# Fitting a minibinder to a charged beta sheet

How do you grip a surface where positive charges surround exposed nonpolar side chains? A binder has to pair with the charges and cover the oily patch between them. That is the problem posed by the strands and loops of our target, the UPF0235 protein BEN49_17060 from Hymenobacter.

Here is the target: MAILHLKAKPGSRTNQLLVGSGGAVTARLAAPAHDGQANAALQVLLAATFGLTKRDVTLLAGHTTPFKKVELAGLSDEDVVRVLAEL

And here is our starting minibinder, 94 residues long: GPSQEEVEKKFDKLFEKGYQNPGVKTAQDMYNFMLKNFVPEFPFAGKLLDQAAILAENFEPDEEEDDDEDDELDDRIFMFYYYPYRAIDAYFNQ

Predicted complex (target, then binder):
Amino acid sequence: MAILHLKAKPGSRTNQLLVGSGGAVTARLAAPAHDGQANAALQVLLAATFGLTKRDVTLLAGHTTPFKKVELAGLSDEDVVRVLAEL
Amino acid sequence: GPSQEEVEKKFDKLFEKGYQNPGVKTAQDMYNFMLKNFVPEFPFAGKLLDQAAILAENFEPDEEEDDDEDDELDDRIFMFYYYPYRAIDAYFNQ
């Protein structure tokens, strides 16, 4: 339902979603970049952040790059903006 | 004209290809890659990429003590993903 574009930073010390200047979103992930581990950690982080299940978080693009396009089922774009503003 | 879905799928595919291209080492290289490969197929996108370049030039990265030069480069390249995508969405929905 809602689409979120973000940059993933694998190999970080913590799992953390950050909103920078211009509204750009970064996900710092404690998982390494390989074997899909960072992508799995991203799904878990977003599910927890937005109050969704892992199944509700779908990676639409960016499987092999830092730049992710993610679909969040059951949320509107306005819901996403509201949640991100509280971070 | 093309649908929003068609444009966005092509943008995603070409952006990923550009990022993984050995000849793309800077944000300027990424801009040039998209100008060469995406814009001829979707000429309206030329102005969108130009605006993204202006915004990327004024971009101030987040201040994290443990960030390195590769992360800073990825932040600048990300502006050529984030801003054009927002502009494409606005083009089709406004």

Every structure and outcome we discuss is computed rather than measured. Each design makes one or more swaps in the working design, the best binder so far, and is compared with it.

## F15M, E64D and D71E

Our annotation for F15M, E64D and D71E: predicted to reduce affinity. In binder helix 1, Met15 only grazes target Phe67, where phenylalanine rested. Binder Asp64, in the loop, gains a salt bridge to target Arg28, while Glu71 in helix 4 shifts its bridge from target Lys9 to Lys7. We can't divide the blame from this design alone, and we keep the start.

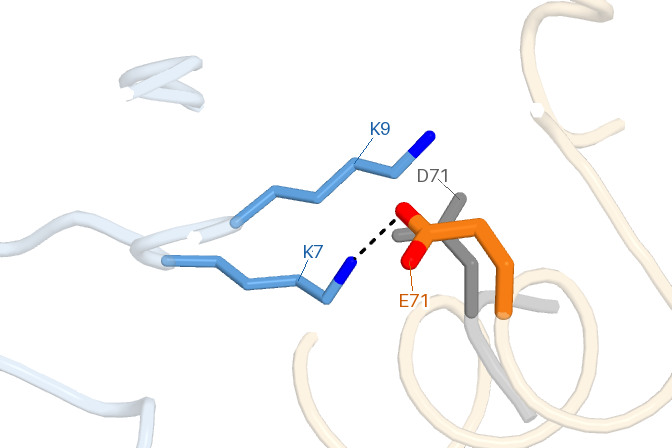
D71E near target Lys7 and Lys9, with the old side chain gray, the new one orange and target residues blue. In every panel, a dashed line is a polar contact in that particular model; some don't hold up in repeat predictions, and the text doesn't count them.

## D71E

In summary, D71E alone is a predicted setback. The longer side chain still lies against target Lys9 but loses the salt bridge. The charge is unchanged, so in this setting its placement seems to matter.

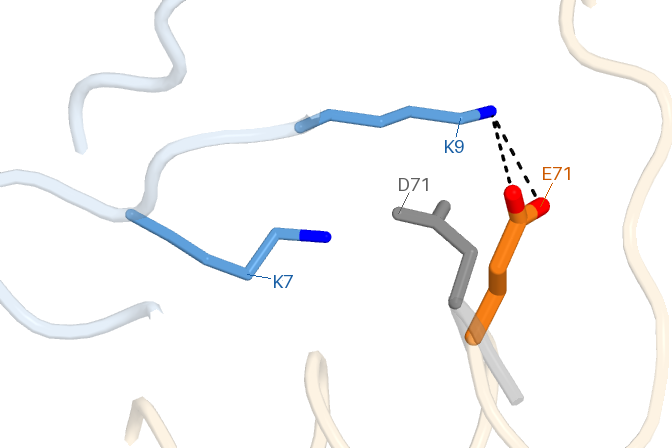
D71E beside target Lys7 and Lys9.

## Q20N

Let's talk about Q20N. It leaves predicted binding about the same. In helix 1, binder Gln20 hydrogen-bonds to target Thr64 and leans on Thr65, whereas the shorter asparagine hardly reaches either. Those contacts appear dispensable, but with nothing gained we keep glutamine.

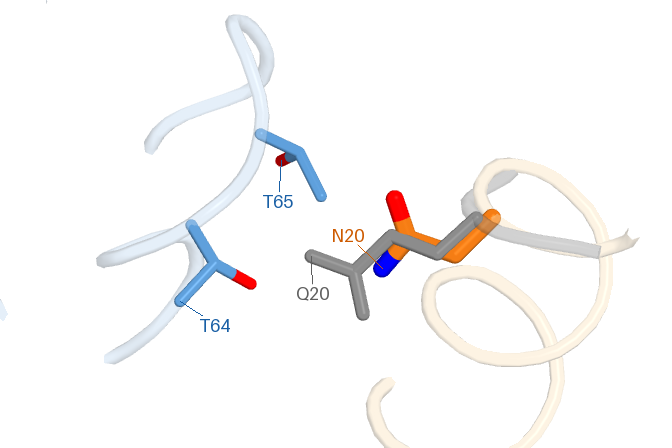
Q20N with target Thr64 and Thr65.

## D71N, F78T and Y83F

We annotate D71N, F78T and Y83F as sharply reducing predicted affinity. All lie in helix 4. Beforehand, binder Asp71 pairs with target Lys9, Phe78 nestles against target Leu6, Lys7, Ala24 and Phe67, and Tyr83 brushes target Gly22. Afterward, the binder can't be placed reliably. Losing a charge and a large ring could both contribute.

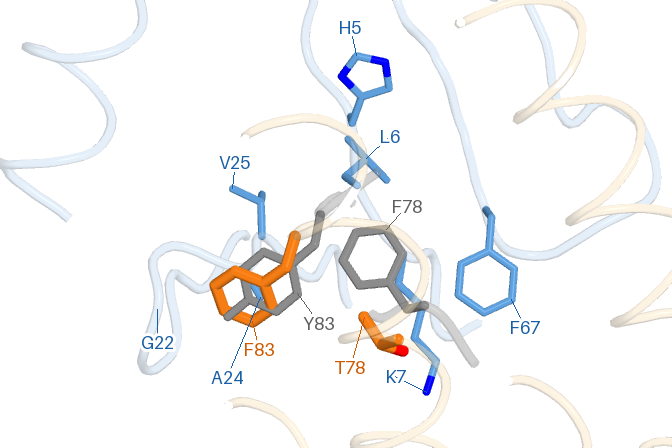
F78T and Y83F with target His5, Leu6, Lys7, Gly22, Ala24 and Phe67.

## D71E, D74E and Y82L

The summary for D71E, D74E and Y82L: a predicted improvement. Along helix 4, Glu71 keeps the salt bridge to target Lys9. Where Asp74 touched only target Phe67, Glu74 also reaches Pro66 and forms a salt bridge with Lys7. Binder Leu82 gives up tyrosine's hydrogen bonds to the target backbone at Gly22 and Gly23, and settles against His5 and Ala24.

Since D71E alone was unfavorable, its companions probably supply the gain, though we can't separate them. All three enter the working design.

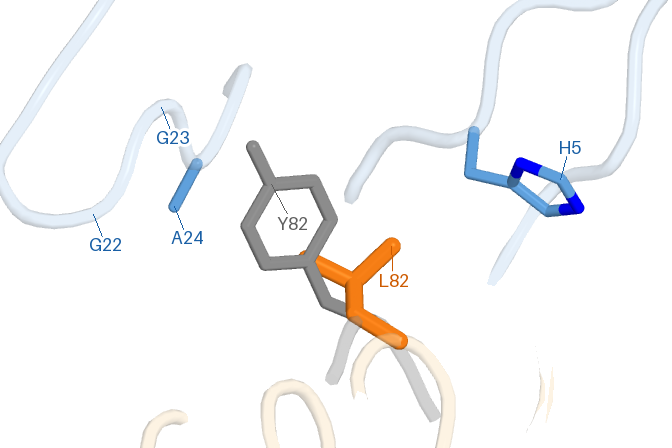
Y82L with target His5, Gly22, Gly23 and Ala24.

## F78Y

Let's turn to F78Y. It hurts predicted binding. Tyrosine keeps the ring's contacts with target Leu6, Lys7, Ala24 and Phe67, and adds hydrogen bonds to the backbone of target His5 and Val25. So the contacts don't explain the loss. Perhaps those bonds fail to repay the cost of stripping water from the hydroxyl.

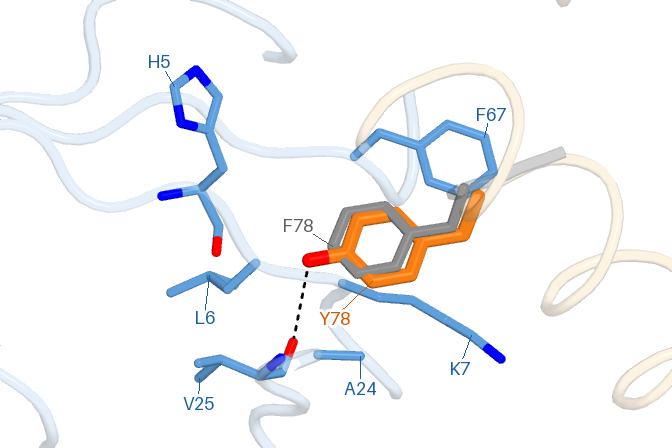
F78Y among target His5, Leu6, Lys7, Ala24, Val25 and Phe67.

## E16D, E64D and R86H

Our annotation for E16D, E64D and R86H: lower expected affinity. Binder Asp16 still touches target Thr65 but loses the hydrogen bond to Thr64. Binder position 64 loses a salt bridge to target Arg28, and position 86, in helix 4, lets go of the target's Gly22 backbone. Each swap shortens a side chain, so lost reach is a plausible common cause.

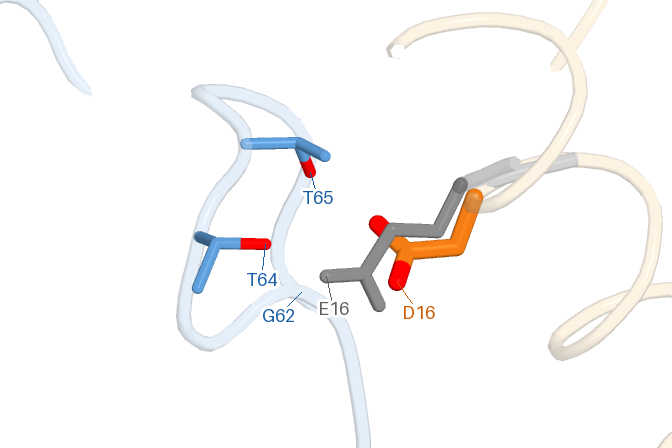
E16D near target Gly62, Thr64 and Thr65.

## L82Q

In short, L82Q is a large predicted setback. Leucine rests on target His5 and Ala24; with glutamine, no dependable bound arrangement emerges. This spot probably needs nonpolar surface, which leucine and the earlier tyrosine both offer more of than an amide does.

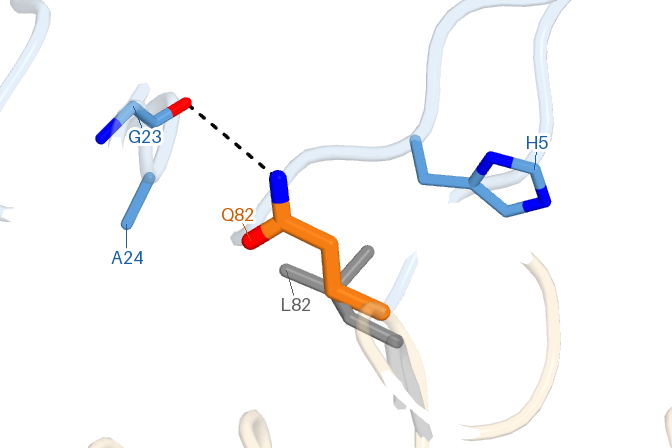
L82Q with target His5, Gly23 and Ala24.

## D62L, D75W and F78D

Let's talk about D62L, D75W and F78D. Together they badly hurt predicted binding. We remove the loop side chain that hydrogen-bonds to target Ser21 and an acid that pairs with target Lys7, and we put a charge where binder Phe78 covered the nonpolar patch. The resulting complex is too uncertain to read, and any of these could contribute.

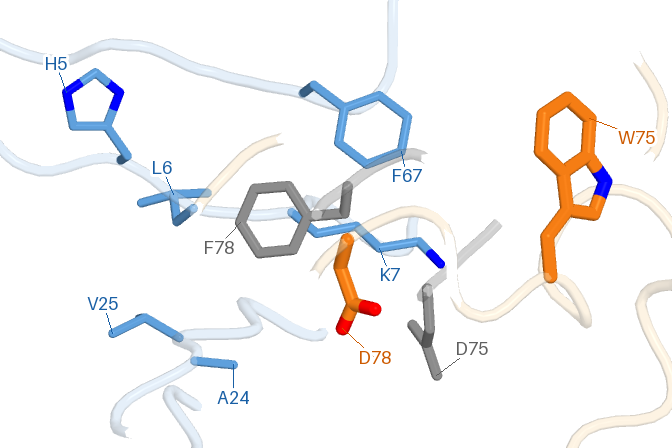
F78D and D75W with target His5, Leu6, Lys7, Ala24, Val25 and Phe67.

## F78V

We annotate F78V as strongly affinity-reducing in the prediction. Phenylalanine spans target Leu6, Lys7, Ala24 and Phe67, but with valine the binder finds no convincing placement. Valine is nonpolar too, which suggests that size and shape also matter.

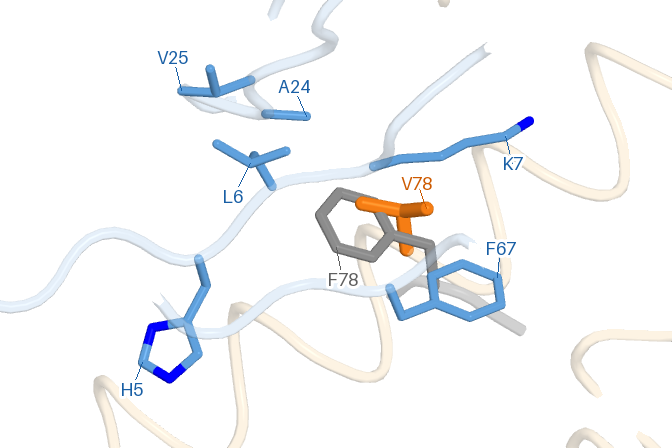
F78V among target His5, Leu6, Lys7, Ala24, Val25 and Phe67.

## P84S

The summary for P84S: a large predicted improvement. Yet neither residue makes lasting contact with the target. Nearby, binder Tyr81 gains a hydrogen bond to target His5 and loses touch with Phe67. Proline lacks the backbone hydrogen that helices use for bonding, so serine may let helix 4 form more regularly. We carry Ser84 forward.

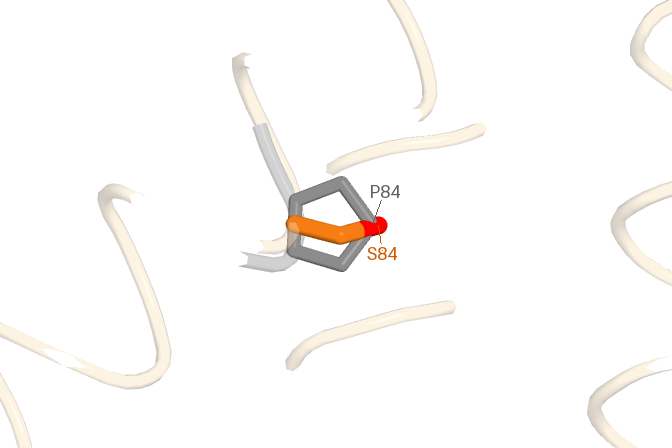
P84S, with no target residue close enough to draw.

## F78V alongside Ser84

Let's revisit F78V in this working design. It greatly hurts predicted binding. Valine touches target Lys7, Pro66 and Phe67, but misses Leu6 and Ala24, which the ring reached. Binder Glu74 also loses its hold on target Lys7 and Phe67. Removing the proline apparently can't compensate for the missing ring.

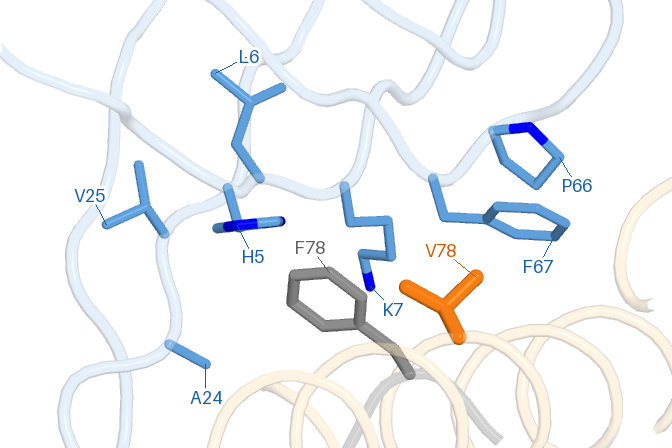
F78V with target Leu6, Lys7, Ala24, Pro66 and Phe67.

## F78Q

Our annotation for F78Q: much lower computed affinity. Glutamine retains target Lys7 and Phe67 and hydrogen-bonds to the backbone of Val25, but it too abandons Leu6 and Ala24. A polar bond seems a poor substitute for broad nonpolar coverage.

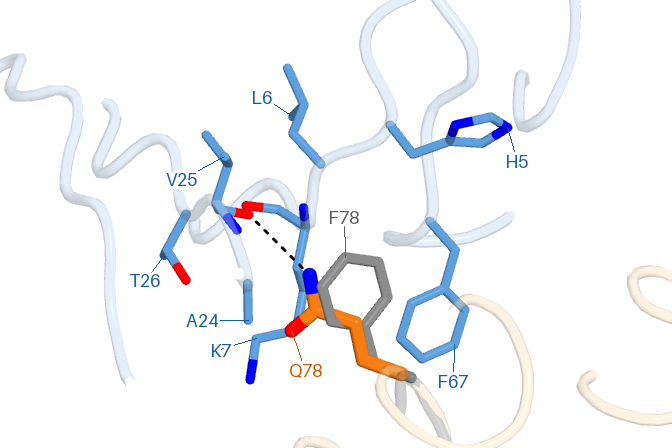
F78Q with target Leu6, Lys7, Ala24, Val25 and Phe67.

## F15M

In summary, F15M alone is a predicted improvement. Both side chains lie against target Phe67. Meanwhile, binder Tyr81 regains that ring, and binder Glu64 gains a salt bridge to target Arg28. Flexible methionine may share the space more easily. Notice that this swap earlier belonged to an unfavorable trio, in a different background. Now it joins the working design.

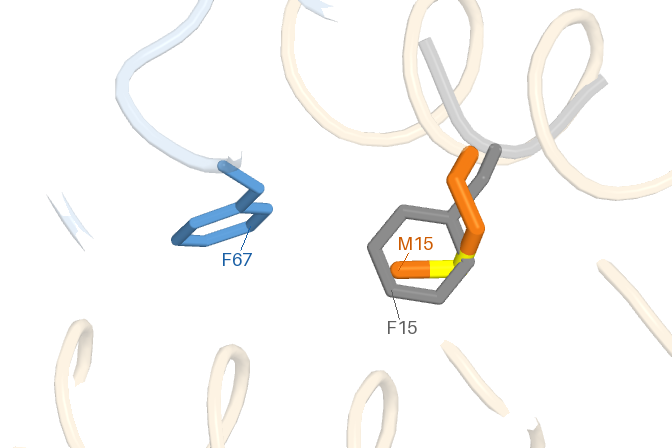
F15M beside target Phe67.

## M15F, F59Y and E65D

Let's consider M15F, F59Y and E65D. They hurt modelled binding. Binder Phe15 still meets target Phe67, but binder Tyr81 loses it. In the loop, Tyr59 adds a hydrogen bond to target Ser21 while binder Asp62 loses its own, and position 65 has no stable contact either way. Undoing the methionine swap probably explains at least part of the loss.

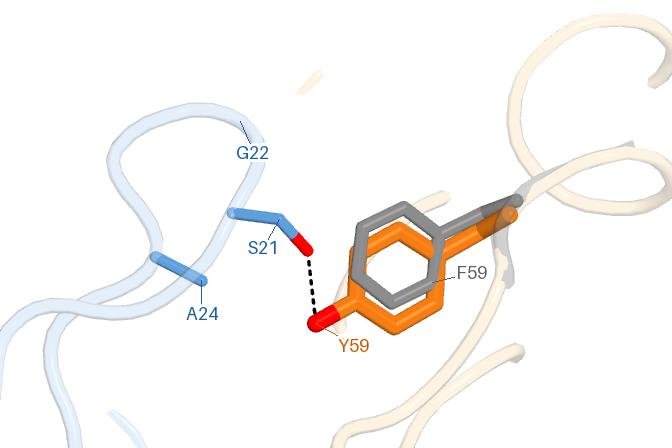
F59Y near target Ser21, Gly22 and Ala24.

## D62P, D67E and L73N

We annotate D62P, D67E and L73N as roughly neutral for predicted affinity. The two loop swaps give up hydrogen bonds to target Ser21 and a salt bridge to target Lys9, respectively. Position 73, in helix 4, engages nothing steadily before or after. These loop contacts may be worth little, and the working design stands.

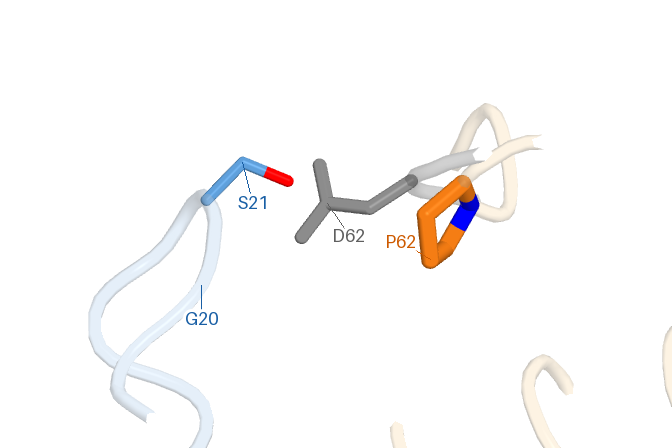
D62P near target Gly20 and Ser21.

## D12E

The summary for D12E: a predicted setback. In helix 1, glutamate stays against target Ala61 but loses aspartate's salt bridge to Lys69, and binder Met15 slips off target Phe67. One extra carbon seems enough to misplace the charge.

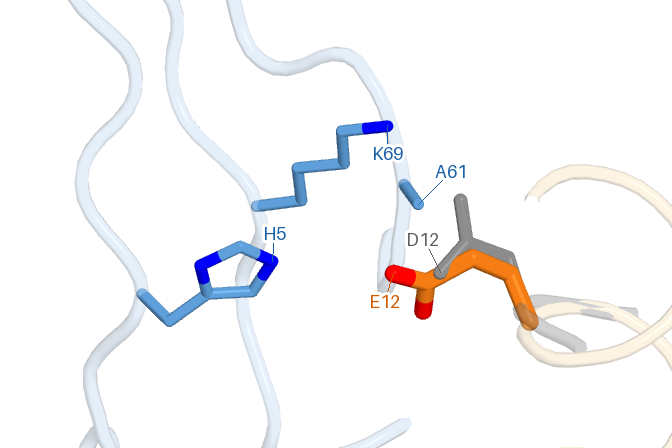
D12E with target His5, Ala61 and Lys69.

## E71A

Let's talk about E71A. It makes little difference to predicted binding. By now binder Glu71 only skims target Lys7 and Lys9, and alanine just brushes Lys7, so there is apparently little to lose. We keep glutamate.

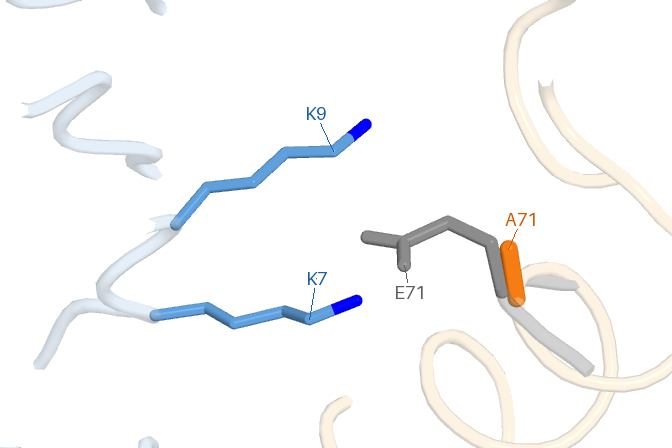
E71A beside target Lys7 and Lys9.

## E71D

Our annotation for E71D: predicted to be about affinity-neutral. Aspartate restores a salt bridge to target Lys9, which glutamate scarcely reaches. That bridge seemed to matter in the starting binder, but it brings no clear gain here, and the working design is unchanged.

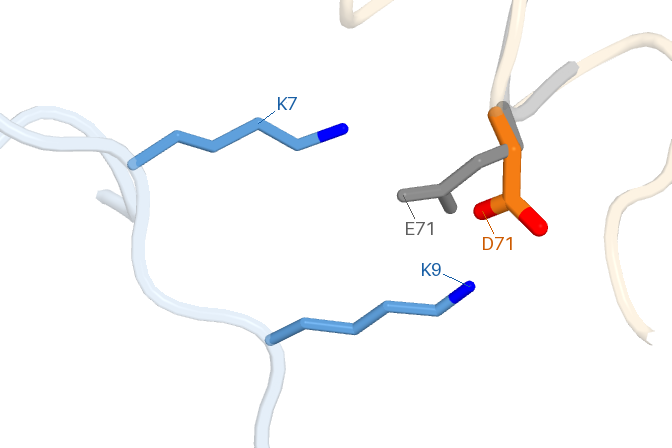
E71D beside target Lys7 and Lys9.

## What this target wants

The best design combines F15M, D71E, D74E, Y82L and P84S. It is predicted to bind far better than the start, with a confidently modelled interface.

Here is its sequence: GPSQEEVEKKFDKLMEKGYQNPGVKTAQDMYNFMLKNFVPEFPFAGKLLDQAAILAENFEPDEEEDDDEDEELEDRIFMFYLYSYRAIDAYFNQ

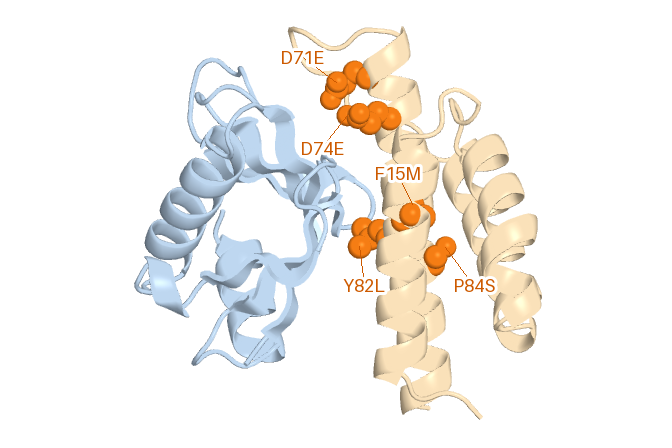
The whole final complex, with the target pale blue, the binder pale orange and side chains that differ from the start as orange spheres.

The predictions favor a nonpolar center on helix 4. Binder position 78 wants phenylalanine, spanning target Leu6, Lys7, Ala24 and Phe67, and position 82 wants a nonpolar side chain such as leucine against target Ala24. Binder Met15 is preferred to phenylalanine in this setting, and it surrounds target Phe67 together with binder Tyr19, Ile77 and Tyr81, which we never vary.

Around that center, the predictions favor acids of suitable length: aspartate at binder position 12 for target Lys69, and possibly glutamate at 74 for target Lys7. Binder positions 20, 62, 67 and 73 look tolerant, as does 71 in the final setting.

They argue against shrinking binder Phe78 or adding polarity to it, against a polar amide at 82, and against proline at 84, where serine is much preferred even without a steady contact of its own.